# Editing a minibinder against an SCP domain protein

The starting design is a 63-residue minibinder that sits against an SCP domain-containing protein from Paeniclostridium sordellii. Its structures, and every effect on binding described here, are computed rather than measured.

Target sequence: MSGLSQETFNALNAFRQANGVAPLAYSSSEQSRANAQAEYNARTKTFGHDFDQISLGSGVADAQAYINQWANSEGHKNSMLDEMNTRGAVSVYKDSEGNYFVVASFGYDW

Starting binder: MKKLTKKEFKKEEKKFLKEVEKYKKEKTAESMEELRKAARLLYLIIKANPKFAKNGRSYSDLF

This is the structural model for those sequences.
């Protein structure tokens, strides 16, 4: 996990804890899913996601800005604060034009 | 959420797994939303029937 990806995962967990939700355990399989989606989004210039992920695009290298941007959308905020999810990871991919493609990937035990 | 027999739980588990396969095949916003609902329902069932929880299994392994 890169420095900005790590910072964003930590900021996501800080956001969860500030809202009374347990932090996510880091998951290498969710990291693989997040990496694949962020790279795909960067290659295709899209902001889609697979099941139990959220995504965004940004012009800045700022983990807290990513969390704040998601928090301003009710659907993304609900995903970040969903107690069903127990595992996760974040991928931040910077393209050659200075655009950041960010994906948070969530999982849970069943 | 009510207590279930093992047979009833397996029926609900099959419903969830069918939604997983449907989403993998279709990859539409509609199939993703139906999968989200099925995942939530199974989560609530397992919360009410913890003997059916399968520790350490991630649903991300289904994708």
């Amino acid at each position: 996990m890169s420095g900005l990806s790590q910072e964003t995962f930590n900021a996501l967990n800080a956001f969860r804890q500030a809202n009374g939700v347990a932090p996510l355990a880091y998951s290498s399989s969710e990291q693989s899913r997040a990496n694949a989606q962020a790279e795909y989004n960067a290659r295709t210039k899209t902001f889609g996601h697979d099941f139990d992920q959220i995504s965004l695009g940004s012009g800045v290298a700022d983990a807290q800005a990513y969390i704040n941007q998601w928090a301003n959308s009710e659907g993304h905020k609900n995903s970040m604060l969903d107690e069903m999810n127990t595992r996760g990871a974040v991928s931040v991919y910077k393209d050659s034009e200075g655009n950041y493609f960010v994906v948070a990937s969530f999982g849970y035990d069943w | 959420m009510k207590k279930l027999t093992k047979k009833e739980f397996k029926k609900e588990e099959k419903k969830f797994l069918k939604e997983v396969e449907k989403y993998k095949k279709e990859k539409t916003a509609e199939s993703m939303e139906e999968l989200r609902k099925a995942a939530r329902l199974l989560y609530l069932i397992i919360k009410a029937n913890p003997k059916f929880a399968k520790n350490g299994r991630s649903y991300s392994d289904l994708f």

Two helices and a C-terminal loop form the binding face. The binder's Tyr23, Lys27, Met32, Leu35 and Phe63 gather around target Asp50 and Phe51, while its Arg40 and Tyr43 meet target Asp82 and Met84. Its Phe16, Leu42, Ile46 and Leu62 surround target Trp110, and its loop residues Arg57 and Tyr59 pair backbone to backbone with target Trp110 and Tyr108.

Edits always name binder residues. Each mutant is made from, and compared with, the parent, meaning the best design so far.

## Mutant 1

Q: What does Thr5Ser + Asn55Lys + Tyr59Ser do to the starting design?

A: The combination is computed to be strongly favorable and becomes the parent. Loop positions 5 and 55 make no lasting target contact before or after. Ser59 gives up the tyrosine's contacts with target Phe51 and Trp110, but keeps the backbone pairing with target Tyr108 and adds a hydrogen bond to that backbone. Binder Arg57 and Ser58 gain hydrogen bonds to the target's Trp110 backbone and Arg87, respectively. The loop may be seated better, though this mutant alone cannot assign credit.

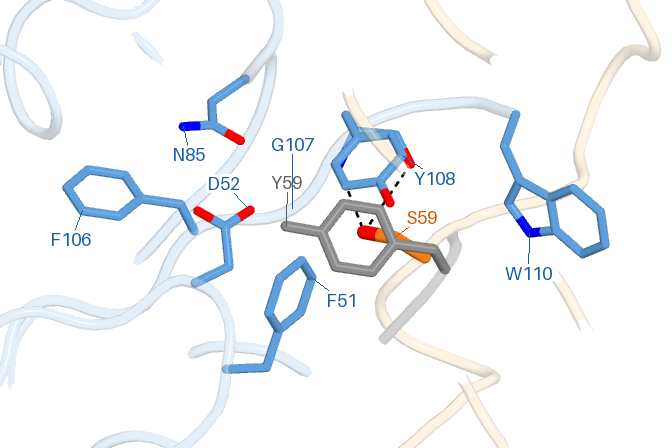
Tyr59Ser near target Phe51, Tyr108 and Trp110, with the old side chain gray, the new one orange and target residues blue. Each close-up shows one of several predicted models, with close polar atoms joined by dashes; only those that persist from model to model count as bonds in the text.

## Mutant 2

Q: How does Tyr43Asn, in the second helix, fare?

A: It is computed to be highly unfavorable. Asparagine still touches target Met84, and binder Ala39 and Ser58 even gain contacts. A small amide probably covers the greasy methionine less well than an aromatic ring does.

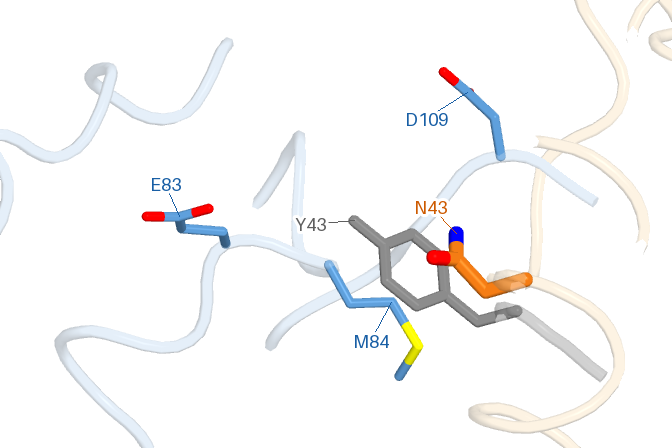
Tyr43Asn beside target Glu83, Met84 and Asp109.

## Mutant 3

Q: And what about Tyr43His?

A: This edit, too, is computed to be strongly unfavorable. Histidine keeps the contact with target Met84 and hydrogen-bonds to target Glu83, while binder Met32 loses touch with target Asp50. The new bond apparently cannot replace tyrosine's larger, less polar surface.

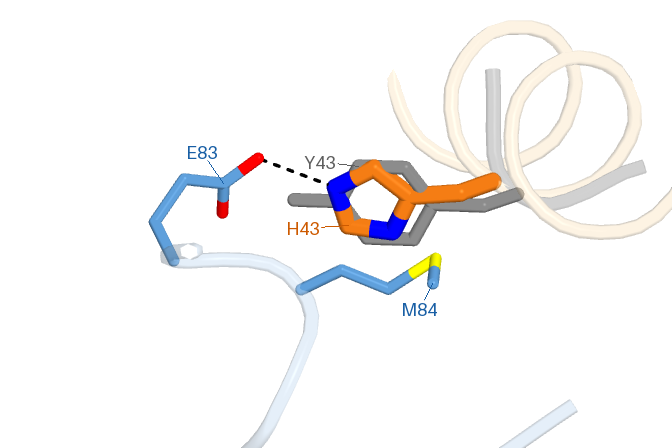
Tyr43His with target Glu83 and Met84.

## Mutant 4

Q: What follows from Phe16Met + Met32Tyr + Ser59Trp?

A: The effect is computed to be very unfavorable. In the first helix, Met16 still meets target Trp110. In the second, Tyr32 trades contact with target Asp50 for a hydrogen bond to the target's Asp52 backbone. Trp59 spreads across target Phe51, Gly107, Tyr108 and Trp110, but serine's extra backbone bond disappears, as does the bond from binder Ser58 to target Arg87. Bulk in the loop is a plausible, unisolated cause.

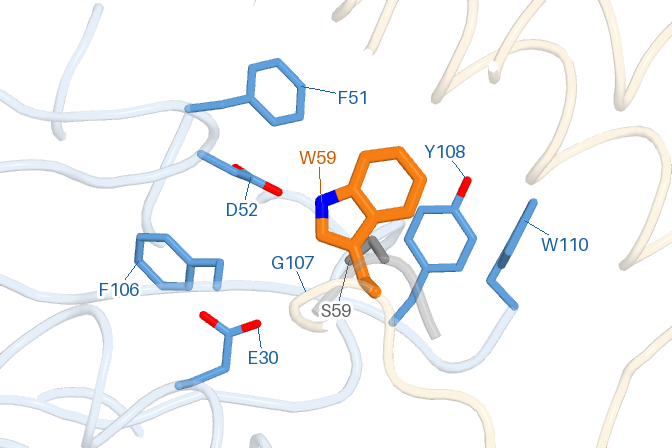
Ser59Trp among target Phe51, Gly107, Tyr108 and Trp110.

## Mutant 5

Q: What happens with the reversion Ser59Tyr alone?

A: Restoring tyrosine is computed to be unfavorable by a wide margin. The ring regains target Trp110, at the cost of serine's bond to the target's Tyr108 backbone and binder Ser58's bond to target Arg87. This isolates serine's value in the parent and suggests that the loop's hydrogen bonds matter more than added bulk.

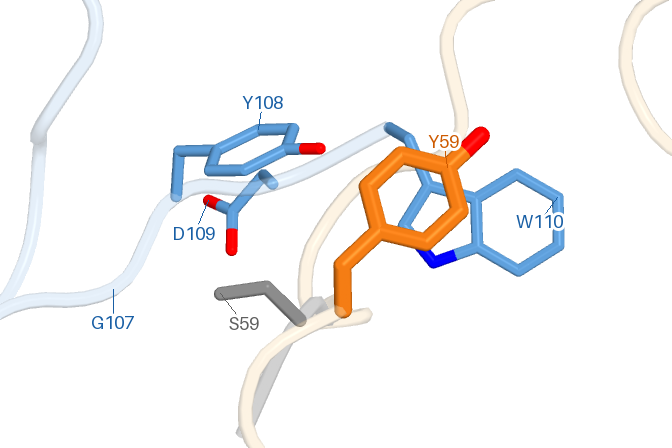
Ser59Tyr next to target Tyr108 and Trp110.

## Mutant 6

Q: What is the effect of Glu13Asp + Lys54Gln?

A: The pair is computed to be strongly unfavorable. In the first helix, Glu13 rests against target Trp110, whereas the shorter Asp13 hydrogen-bonds to it. Loop position 54 only grazes that tryptophan either way. These contacts do not explain so large a loss, although aspartate generally suits helices less well than glutamate.

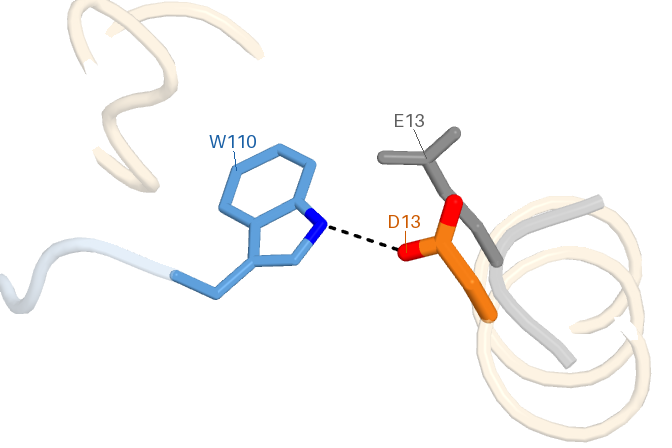
Glu13Asp beside target Trp110.

## Mutant 7

Q: How does Phe63Gln, at the binder's C-terminus, compare?

A: It is computed to be highly unfavorable. Phenylalanine lies against target Phe51, but glutamine touches target Arg33 instead, and binder Met32 loses target His49. Removing an aromatic partner probably loosens the hydrophobic cluster around target Phe51.

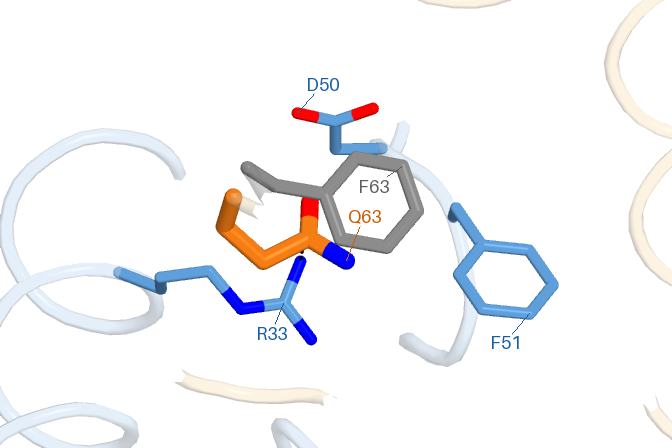
Phe63Gln near target Arg33, Asp50 and Phe51.

## Mutant 8

Q: What does Phe16Tyr do in the first helix?

A: The edit is computed to be favorable, and this mutant becomes the parent. The ring stays against target Trp110 and now also touches and hydrogen-bonds to target Tyr108. Binder Ala39 and Leu42 gain contact with target Tyr108 and Trp110, respectively. The hydroxyl seems to add a polar anchor without sacrificing aromatic packing.

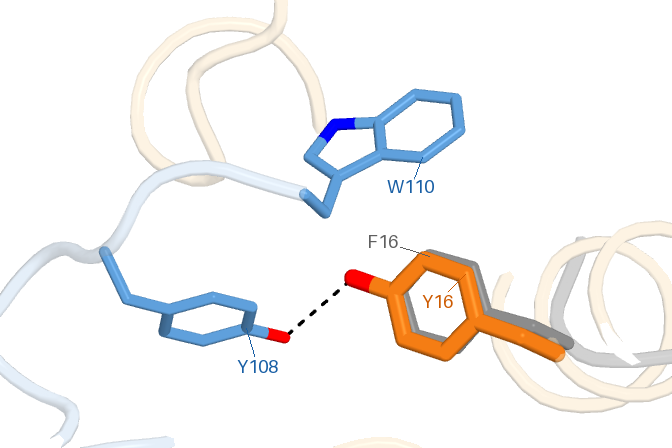
Phe16Tyr with target Tyr108 and Trp110.

## Mutant 9

Q: How does Tyr16Lys + Leu42Val turn out?

A: Together they are computed to be very unfavorable. The binder can no longer be placed reliably, so its new contacts are unknown. Both original residues lie against target Trp110, and introducing a charge while shortening a hydrophobic side chain plausibly spoils that pocket.

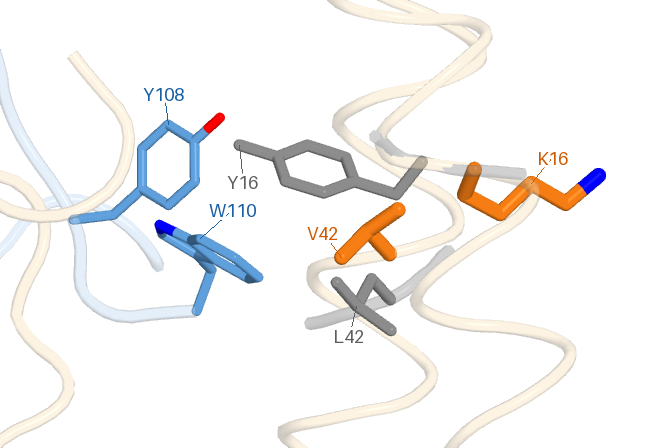
Tyr16Lys + Leu42Val, laid onto the parent's pose, near target Tyr108 and Trp110.

## Mutant 10

Q: What comes of Ser5Thr + Tyr23Phe + Arg57Asn?

A: This set is computed to be strongly unfavorable. Position 5 remains out of steady contact. In the first helix, Phe23 still meets target Phe51 but lacks the hydroxyl that bonds to target Asp50 and the Phe51 backbone. Asn57 keeps its backbone pairing with target Trp110 but loses arginine's additional bond there. Binder Tyr16 and Leu17 also slip off that tryptophan. New polar contacts elsewhere evidently do not compensate.

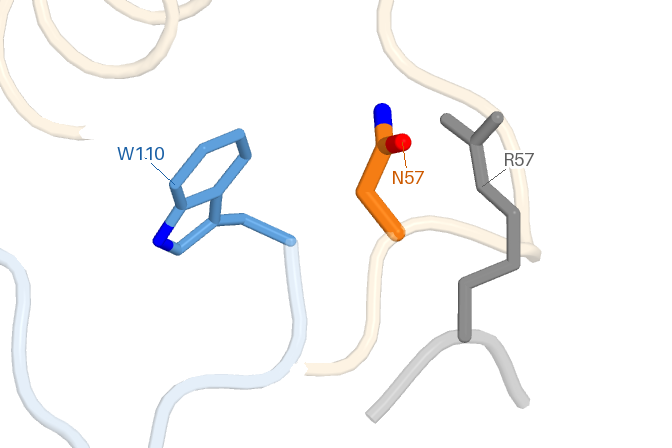
Arg57Asn beside target Trp110.

## Mutant 11

Q: What is the outcome of Leu17Phe + Leu35Lys?

A: The outcome is computed to be highly unfavorable. Position 17, in the first helix, loses its contact with target Trp110. In the second helix, Lys35 abandons target Phe51 for a salt bridge with target Asp52. Binder Arg36 gains salt bridges too, while Tyr23 loses its bond to the target's Phe51 backbone. Exposed charge pairs seem a poor exchange for hydrophobic packing.

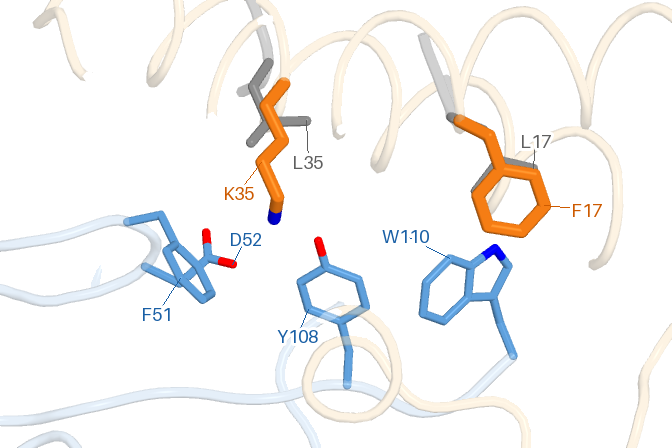
Leu17Phe + Leu35Lys with target Phe51, Asp52, Tyr108 and Trp110.

## Mutant 12

Q: How does the binder respond to Tyr23Leu + Ser58Tyr?

A: These edits are computed to be very unfavorable, and the pose shifts. Leu23 loses tyrosine's hydrogen bonds and only brushes target Phe51. In the loop, Tyr58 gives up serine's bond to target Arg87 and lies against target Trp110, pairing with its backbone. Binder Tyr16 and Leu17 lose that tryptophan. Either edit could be responsible for the rearrangement.

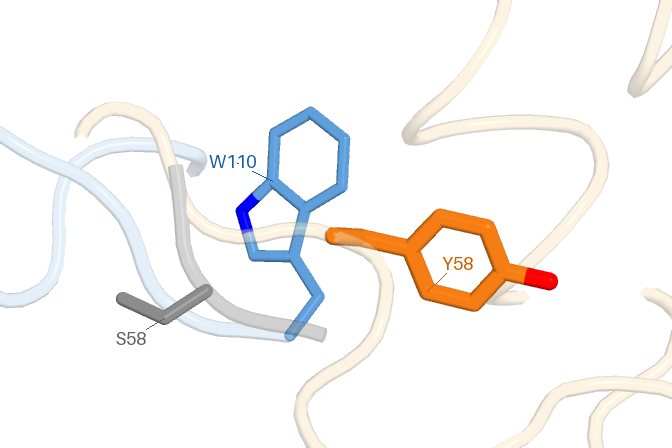
Ser58Tyr near target Trp110, with the old binder laid onto the new pose.

## Mutant 13

Q: What does Leu35Phe do on its own?

A: It is computed to be unfavorable, and strongly so. The ring keeps target Phe51 and reaches target Tyr108, but binder Tyr23 loses its bonds to target Asp50 and the Phe51 backbone, and Met32 loses target His49. The larger side chain may displace its neighbors from a site that leucine already fits.

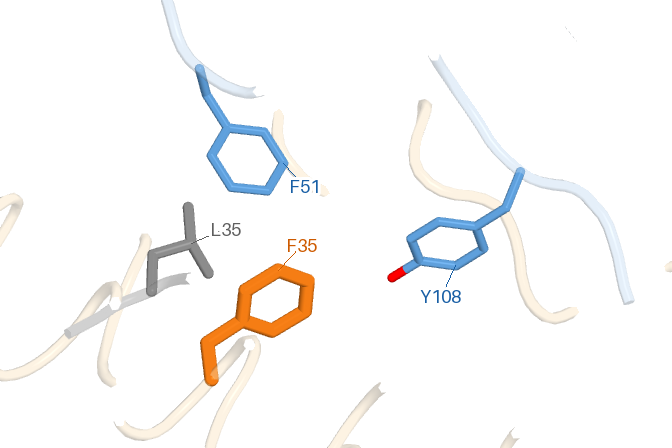
Leu35Phe with target Phe51 and Tyr108.

## Mutant 14

Q: Where does Glu13Leu + Tyr23His + Arg36Tyr leave the design?

A: The combination is computed to be unfavorable, though less severely than the earlier losses. Leu13 keeps contact with target Trp110. His23 retains a bond to target Asp50 but lets go of target Phe51. In the second helix, Tyr36 touches target Phe51 and Met84 and bonds to target Asp82, where arginine had only skimmed Phe51. Those gains may partly offset the losses at position 23.

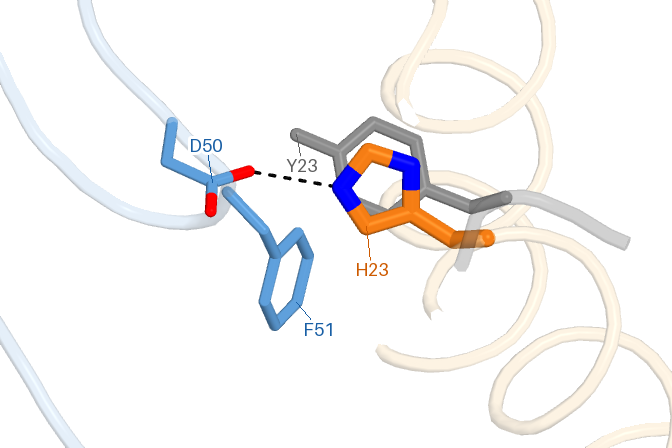
Tyr23His beside target Asp50 and Phe51.

## Mutant 15

Q: What results from Leu35Ile + Tyr43Gln + Leu62Ile?

A: The result is computed to be highly unfavorable. Ile35 leaves target Phe51 and scarcely reaches target Tyr108. Gln43 bonds to the backbone of target Met84 and Asp109, while Ile62, in the loop, stays against target Trp110. Binder Arg40 loses its salt bridge to target Asp82, although Arg36 gains one. The loss fits the earlier preferences for Leu35 and Tyr43, without singling out either.

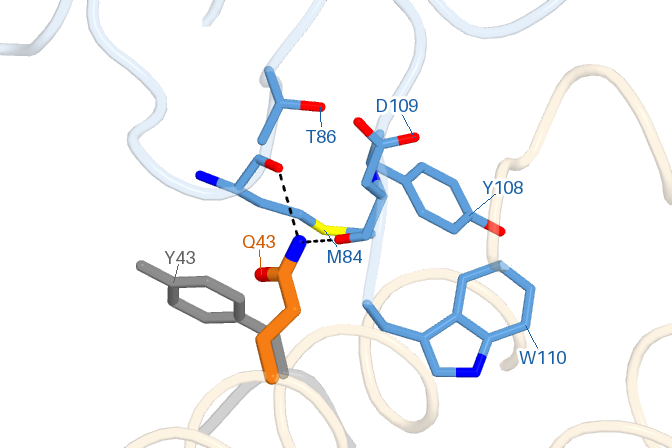
Tyr43Gln near target Met84, Asp109 and Trp110, with the old binder laid onto the new pose.

## Mutant 16

Q: How does Tyr16Ile + Ser59Gln compare with the parent?

A: The pair is computed to be strongly unfavorable, leaving no dependable pose from which to read contacts. Both original residues hydrogen-bond to target Tyr108. Isoleucine cannot supply the tyrosine's bond, and glutamine may be too long to copy the serine's.

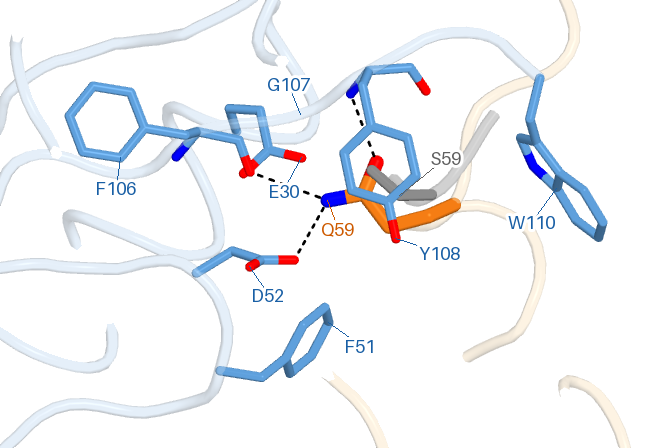
Ser59Gln near target Phe51, Tyr108 and Trp110.

## Mutant 17

Q: What does Arg36Glu + Ile46Leu do in the second helix?

A: This pair is computed to be favorable and is carried into the new parent. Glu36 settles against target Phe51, which arginine hardly reached, and Leu46 keeps isoleucine's contact with target Trp110. Binder Arg40 loses a salt bridge to target Glu83 but gains contact with target Met84, and Ser60 rests against target Glu30. Closer packing may explain the gain, but neither edit is tested alone.

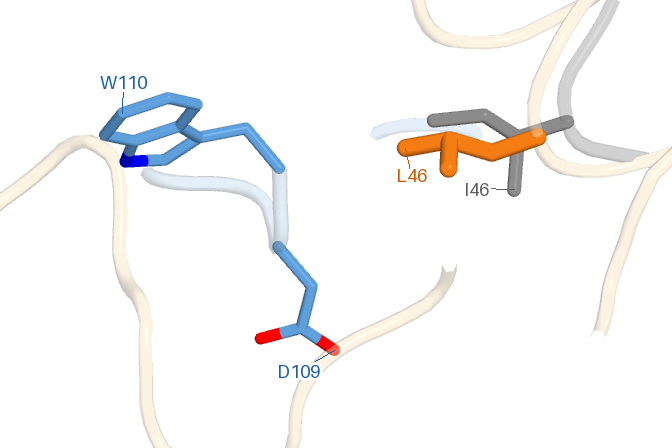
Ile46Leu beside target Asp109 and Trp110.

## Mutant 18

Q: What is the effect of Arg57Phe in the loop?

A: It is computed to be very unfavorable. Phenylalanine preserves both packing and backbone pairing with target Trp110, but arginine's additional bond to that backbone goes, and binder Leu17 loses the tryptophan. Asn57 lacks the same bond, suggesting that a long, positively charged donor suits the target's C-terminal end.

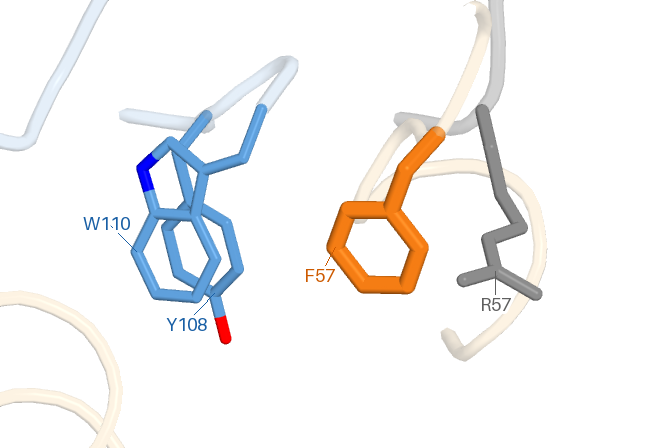
Arg57Phe with target Tyr108 and Trp110.

## The final design and what the target wants

Mutant 17 is the best design overall. It carries Thr5Ser + Phe16Tyr + Arg36Glu + Ile46Leu + Asn55Lys + Tyr59Ser, has a confidently predicted interface, and is computed to be far more favorable than the start.

Final binder: MKKLSKKEFKKEEKKYLKEVEKYKKEKTAESMEELEKAARLLYLILKANPKFAKKGRSSSDLF

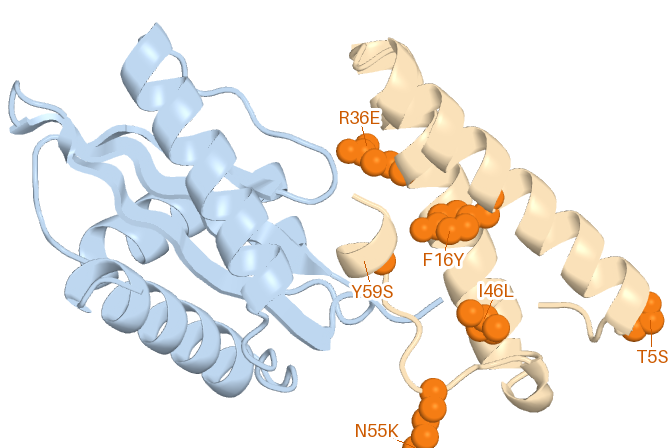
The final complex, with the target pale blue, the binder pale orange and side chains that differ from the start as orange spheres.

The predictions favor a binder that encloses the target's exposed aromatic residues and hydrogen-bonds along its C-terminal tail. Around target Tyr108 and Trp110, they favor tyrosine at binder position 16, supported by leucines at 17, 42, 46 and 62, although those leucines are only tested alongside other edits. In the binder's loop, they favor a long donor at 57 and a small hydroxyl at 59, as in Arg57 and Ser59, with Ser58 free to reach target Arg87.

Around target Asp50 and Phe51, the preferred binder residues are a snugly fitting Leu35, an aromatic Phe63 and, on evidence from combined edits, a Tyr23 that both packs and hydrogen-bonds. Binder Lys27 and Arg40 supply salt bridges to target Asp50 and Asp82 but are never varied. Over target Met84, the broad ring of binder Tyr43 is preferred.

The predictions disfavor bulky rings at binder positions 35 and 59, smaller polar residues at 43, and trading hydrophobic contacts for surface salt bridges. A new contact seldom appears to pay when it displaces those that already hold the binder in place.